Scientist: The surface our nanobody covers is a stretch of strands and adjoining loops, mixing charged and small nonpolar side chains, on an SH3 domain-containing protein from Mesorhizobium.

The target sequence is: MKVYRVEEMDGDSVVTSRTINANTPWVAAETATGSEVTNVRGDEQRWIRVTLEADGVVNSYAFK

The starting binder is: EVQLLESGGGEVQPGGSLRLSCAASGFTFSNALMSWYRQAPGKQREWVSVIFADGGAMYAESVKGRFTISRDNAKNTLYLQMSSLRAEDTAVYYCAKDSGYGGRSLVYWGQGTLVTVKP

Here is the predicted structure of the unmutated complex.
Amino acid sequence: MKVYRVEEMDGDSVVTSRTINANTPWVAAETATGSEVTNVRGDEQRWIRVTLEADGVVNSYAFK
Amino acid sequence: EVQLLESGGGEVQPGGSLRLSCAASGFTFSNALMSWYRQAPGKQREWVSVIFADGGAMYAESVKGRFTISRDNAKNTLYLQMSSLRAEDTAVYYCAKDSGYGGRSLVYWGQGTLVTVKP
Repeated sequence: MKVYRVEEMDGDSVVTSRTINANTPWVAAETATGSEVTNVRGDEQRWIRVTLEADGVVNSYAFK
Repeated sequence: EVQLLESGGGEVQPGGSLRLSCAASGFTFSNALMSWYRQAPGKQREWVSVIFADGGAMYAESVKGRFTISRDNAKNTLYLQMSSLRAEDTAVYYCAKDSGYGGRSLVYWGQGTLVTVKP
């Protein structure tokens, strides 16, 4: 299990922020939001930003 | 345009302290995920710390307990308080703005500020 910060975004604004233990950033995003996710396409108004505590690497997802 | 300007670097003895600043403009600072990176001579740039919009922070293992990242949203300024400095902390320190992944996945860098820990 790794530690992730999961932020739900509205444009550039953070709507929610949660700390999630998960094996992957994909799972962390789905766990934190209760929603299925997919890869961002680049213009989403609502999206999910996931940061891994161990190395600061950021992954982004869209809601399915 | 995104602009990031670091300051506060200098020479310090081992065990000493420095506070770095990064003046930011061209974006809504209070919403931004802000980071510090560093690059020692002959080495790859490495992540040091990140601060989230809500003020939460994460640190590289090598600096935990010695460095503190903070932000002042009223002044659009990112800080790094460095304590218990060691020779291995000698590097150019960069302020960075991370826009997330995908079409928003751009990391913007400052020009850097040099920290030298003298033996």

How do they meet?

Colleague: All structures and outcomes here are computed, with binding predicted from a model's assessment of the interface rather than measured. Numbering runs sequentially along each chain, without an antibody scheme. In the binder's CDR1, N31 rests on target D12 and L33 on R49. In CDR2, F52 covers target R5, E7 and T51, D54 forms a salt bridge with R5, and M58 lies against R5 and E53. Framework W47 meets target A54, D55 and G56. Each mutant is made from and compared with the template, the best design so far.

Scientist: In CDR3, D98 grazes target R49 and V58, and Y101 grazes S60. What do D98->Y and Y101->S do?

Colleague: The modelled interface improves, and both replacements enter the template. Y98 rests on target V58, and S101 makes a backbone hydrogen bond to target D12. Binder G100 gains one to target W47, while G102 pairs with the backbone of target D43 and E44. The aromatic contact may help, or the smaller serine may let CDR3 settle closer; neither is tested alone.

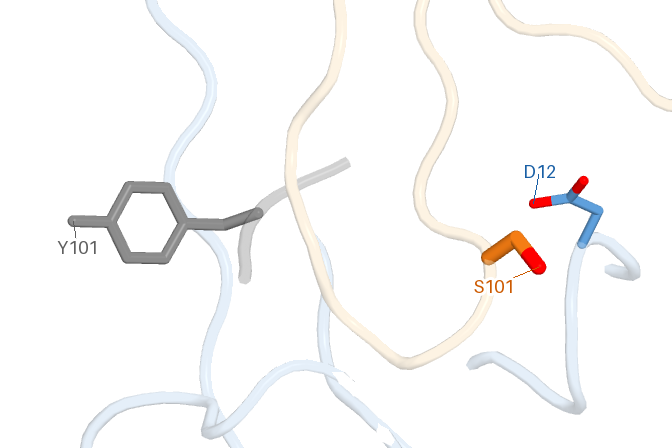
Y101->S beside target D12, with the old side chain gray, the new one orange and target residues blue. Here and below, any dashes link polar atoms that lie close in one sampled model; a bond that most other predictions lack is treated as absent in the text.

Scientist: Binder L33 leans on target R49, and G102 now bonds backbone to backbone with the target loop of G42, D43 and E44. What about L33->K with G102->R?

Colleague: The calculation strongly disfavors them and gives no reliable arrangement of the complex. Lysine may repel R49, and arginine may crowd the backbone pairing.

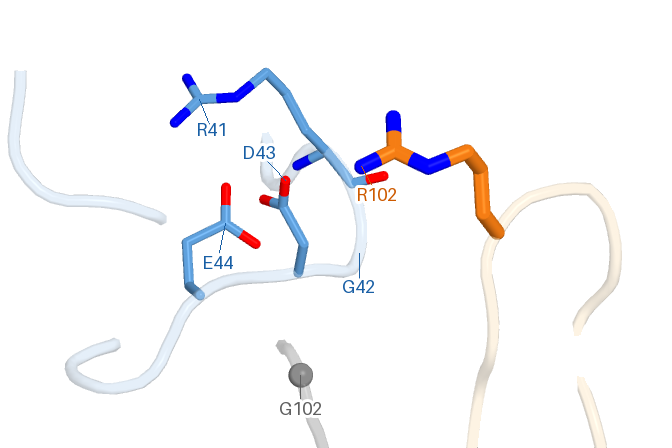
G102->R beside target R41, G42, D43 and E44.

Scientist: Neighboring G103 only brushes target V40, E44, W47 and S60. How does G103->Y fare together with G102->N?

Colleague: This mutant is predicted to destabilize the complex, and its placement is uncertain. Glycine allows backbone angles that most residues resist, so replacing two in a row could reshape CDR3.

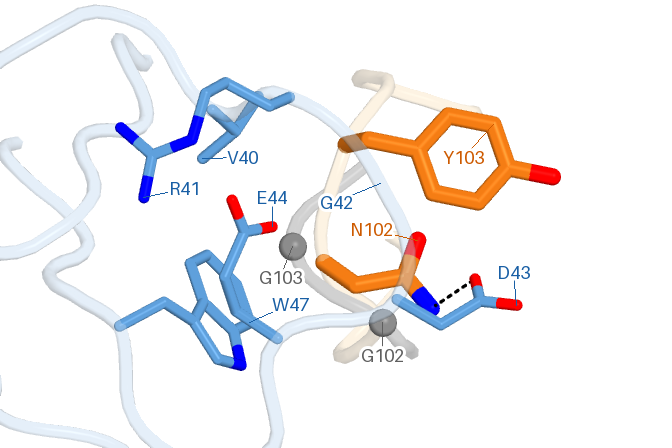
G103->Y and G102->N near target V40 through E44 and W47.

Scientist: Binder D54 pairs with target R5, and S101 bonds to target D12. Suppose we make D54->Y and S101->Y?

Colleague: The modelled interface deteriorates sharply, leaving no dependable contacts to read. Tyrosine cannot supply the charge for the salt bridge, and restoring the ring at 101 may disturb CDR3.

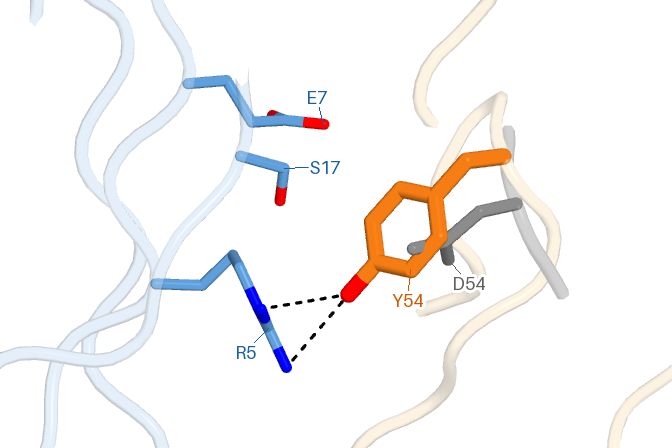
D54->Y with target R5, E7 and S17.

Scientist: What about F52->Y, at the ring covering target R5, E7 and T51, plus G103->N at the lightly touching glycine?

Colleague: That pair is heavily disfavored, and the binder cannot be placed with confidence. The added hydroxyl might be buried without a partner, though the asparagine could equally be responsible.

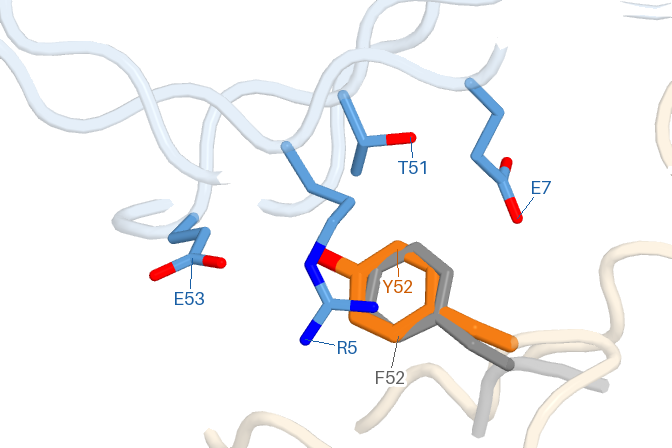
F52->Y with target R5, E7, T51 and E53.

Scientist: Returning to the binder residues facing target R49 and the D43 loop, what comes of L33->A and G102->T?

Colleague: A large destabilization is predicted, with no clear binding geometry. Alanine probably falls short of R49, while branched threonine may restrict the backbone at 102.

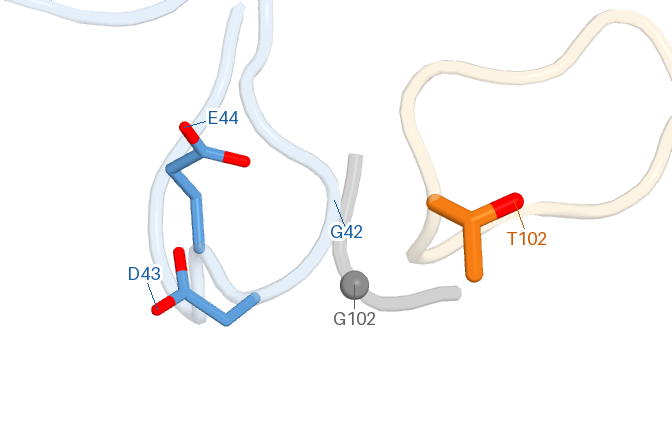
G102->T beside target G42, D43 and E44.

Scientist: Binder F52 and M58 both touch target R5, with M58 also reaching E53. How do F52->H and M58->Y compare?

Colleague: They are strongly disfavored by the calculation, and the contacts are unresolved. Histidine is smaller and more polar than phenylalanine and may cover its patch poorly. We cannot judge tyrosine at 58 separately.

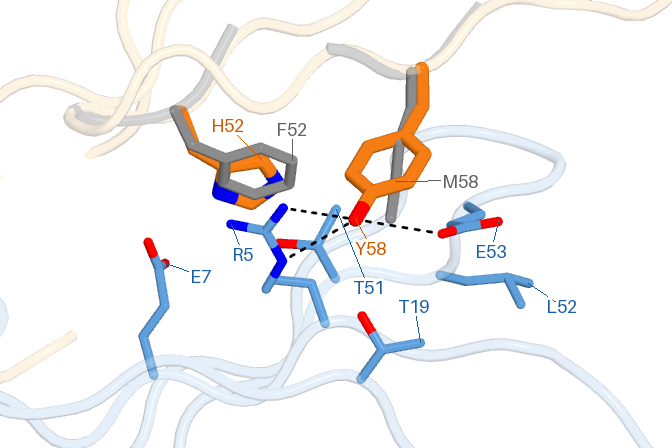
F52->H and M58->Y among target R5, E7, T19, T51, L52 and E53.

Scientist: Take that methionine by target E53 again, and the glycine paired with the loop. What of M58->K and G102->H?

Colleague: The modelled interface deteriorates. K58 does form a salt bridge with target E53, but no longer lies against R5, and H102 merely skims target D12 and G42. Binder F52 also loses target E7, and G100 its bond to target W47. The new charge pair apparently cannot repay the lost packing and backbone bonds.

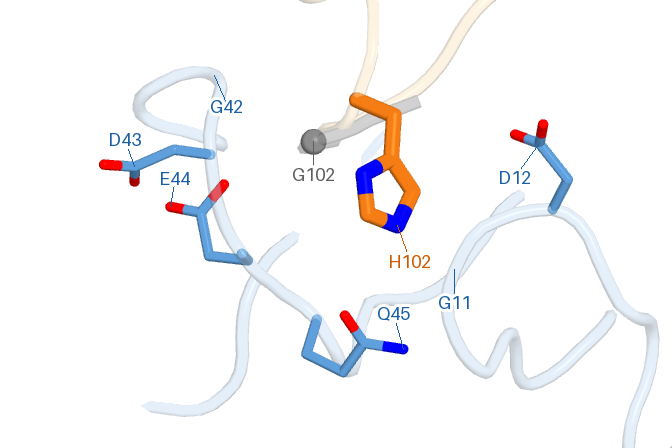
G102->H near target G11, D12 and G42 through Q45.

Scientist: And L33->E, where leucine meets target R49, combined with G102->T at the backbone pairing?

Colleague: These are predicted to destabilize the complex greatly, and no trustworthy structure emerges. Glutamate could in principle pair with arginine, but any such benefit seems outweighed by losing leucine, glycine or both.

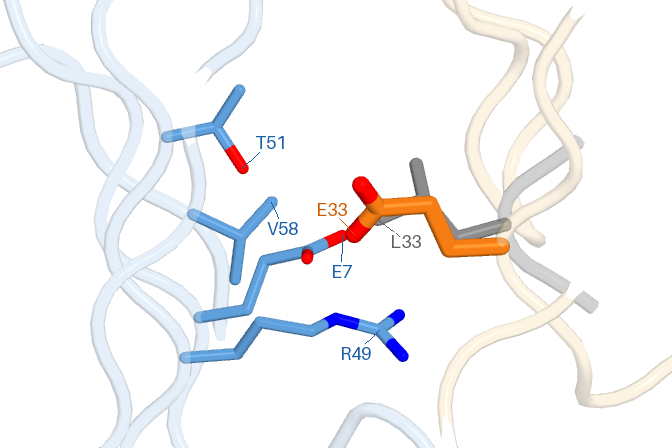
L33->E with target E7, R49, T51 and V58.

Scientist: Binder G100 makes backbone hydrogen bonds to target D12 and W47. What happens with G100->S and, opposite the target loop, G102->E?

Colleague: The calculation disfavors this mutant. S100 rests against target D12, while E102 finds no lasting partner. Binder R104 gains contact with target V40 and a backbone bond to S60, and binder S105 loses its bond to S60. Glutamate may be repelled by the acidic loop, shifting CDR3.

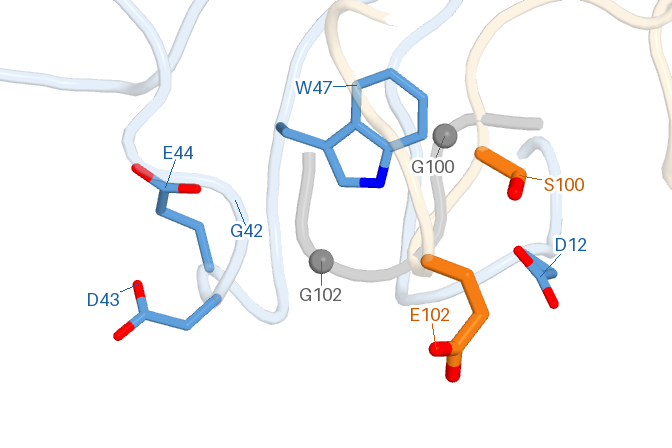
G100->S and G102->E with target D12, G42, D43, E44 and W47.

Scientist: At those same two hydrogen-bonded glycines, what about G100->L and G102->S?

Colleague: Predicted stability is essentially unchanged, so the template stays. L100 nestles against target V40, W47 and S60, while S102 only grazes R41 and G42. Binder Y98 gains contact with target R49 and a hydrogen bond to S60, but binder R104 loses G42 and S105 loses S60. New hydrophobic packing may offset the missing backbone bonds, so glycine at 102 is not indispensable.

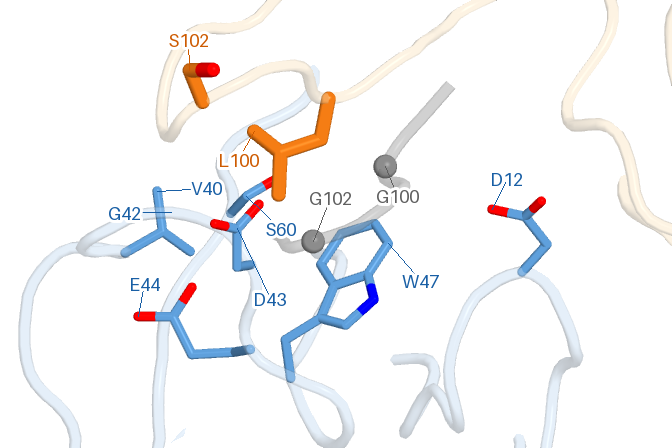
G100->L and G102->S amid target D12, V40, G42 through E44, W47 and S60.

Scientist: How about S101->G and G102->I, where the template bonds to target D12 and the D43 loop?

Colleague: Here the modelled interface deteriorates. G101 lightly touches target V40, W47 and S60, and I102 settles on N39 and V40. Binder Y98 gains a bond to the backbone of target G56, but binder G100, R104 and S105 lose their respective contacts with W47, G42 and S60. CDR3 seems to rearrange without recovering as much as it gives up.

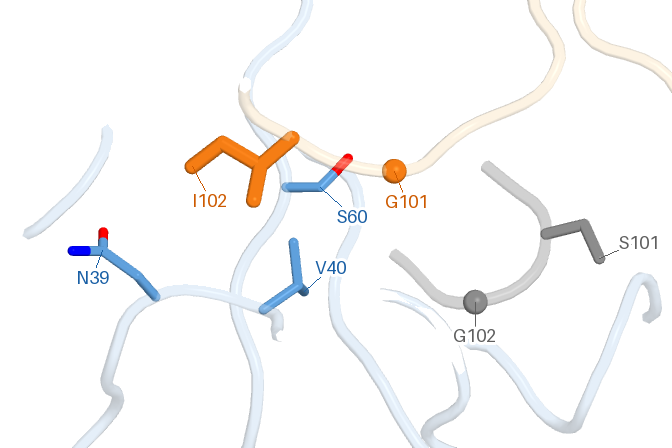
G102->I and S101->G near target N39, V40 and S60.

Scientist: In the template, N31 just reaches target D12 and S13, and F52 covers R5, E7 and T51. What follows from N31->G with F52->M?

Colleague: The mutant is strongly disfavored, with no convincing fit to the target. Flexible methionine may be a poor substitute for a flat ring, and glycine may loosen CDR1.

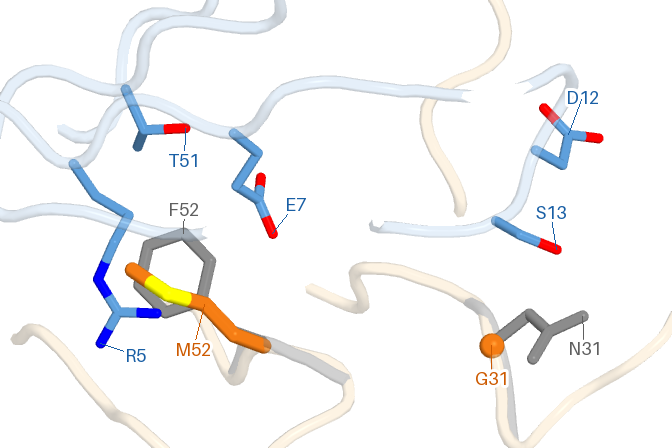
F52->M and N31->G with target R5, E7, D12, S13 and T51.

Scientist: What if L33->P, at the contact with target R49, accompanies G102->T at the loop?

Colleague: The modelled interface deteriorates severely, and the binder's position is undetermined. Proline may distort CDR1. However, every mutant at 33 also changes 102, so leucine's own importance remains uncertain.

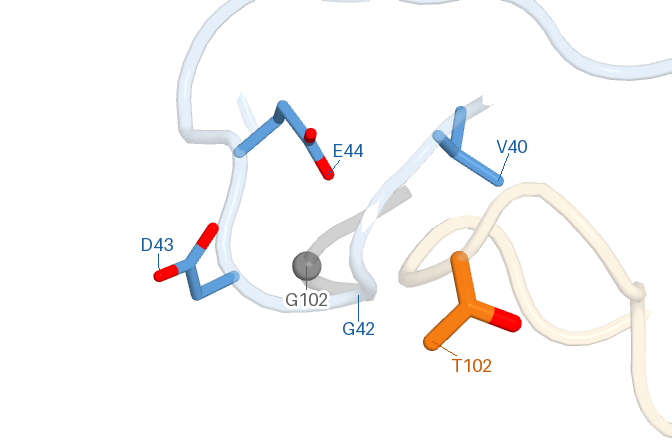
G102->T near target V40, G42, D43 and E44.

Scientist: Consider F52->M, over target R5, E7 and T51, with G100->A, where glycine bonds to target D12 and W47. What is predicted?

Colleague: A large destabilization of the complex, without a reliable geometry. Since position 100 accepts leucine in another mutant, suspicion falls more on losing the ring, though that is only an inference.

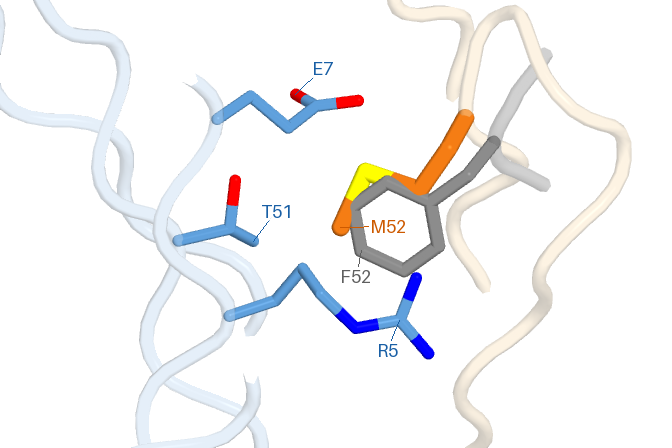
F52->M beside target R5, E7 and T51.

Scientist: Binder M58 touches target R5 and E53, while V107 in CDR3 has no consistent contact. What do M58->F and V107->T give?

Colleague: The calculation strongly favors them, and both join the template. F58 spreads across target V3, Y4, R5, T51, L52 and E53. Binder Y98 gains target R49, although F52 loses E7 and S105 its bond to S60. T107 still has no steady partner. The broad, rigid ring plausibly helps by covering both strands, but an indirect effect of threonine cannot be excluded.

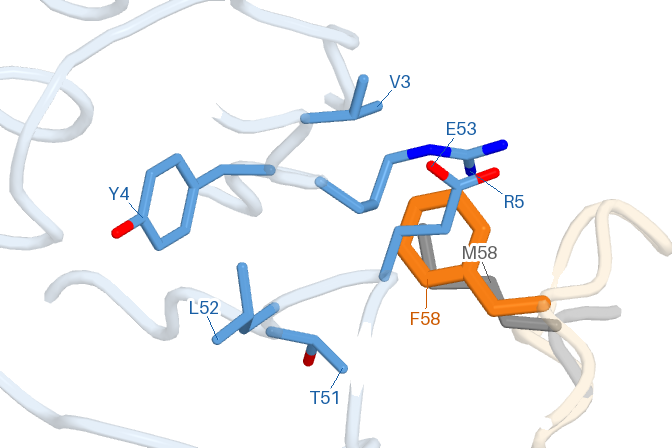
M58->F with target V3, Y4, R5, T51, L52 and E53.

Scientist: Which design is best overall?

Colleague: The one carrying M58->F, D98->Y, Y101->S and V107->T. It is strongly favored over the start, and its interface is predicted with moderate confidence.

Its sequence is: EVQLLESGGGEVQPGGSLRLSCAASGFTFSNALMSWYRQAPGKQREWVSVIFADGGAFYAESVKGRFTISRDNAKNTLYLQMSSLRAEDTAVYYCAKYSGSGGRSLTYWGQGTLVTVKP

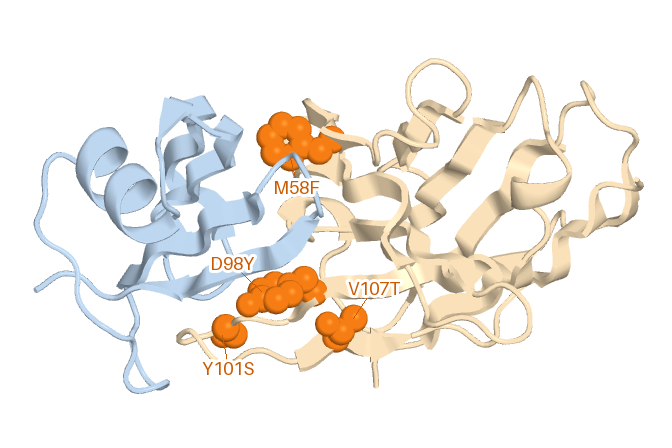
The whole final complex, with the target pale blue, the binder pale orange and side chains that differ from the start as orange spheres.

Scientist: So what does this target want from a binder?

Colleague: The predictions favor aromatic cover over the strands around target R5 and T51, supplied by binder F52 and F58. Complementary charges flank it, with binder D54 pairing with target R5 and framework K64 with target E53. Binder L33 and Y98 offer nonpolar surface to target R49, Y98 also covers V58, and framework W47 rests on target D55 and G56.

At the target's acidic loop, they favor small CDR3 residues, with serine at 101 and a glycine at 102 whose backbone bonds to target D43, while binder R104 holds target G42. They argue against replacing F52, giving up the D54 salt bridge, or adding a side chain at 102, which breaks even only as serine alongside L100. Because the replacements come in pairs, each of these single-position preferences remains an inference.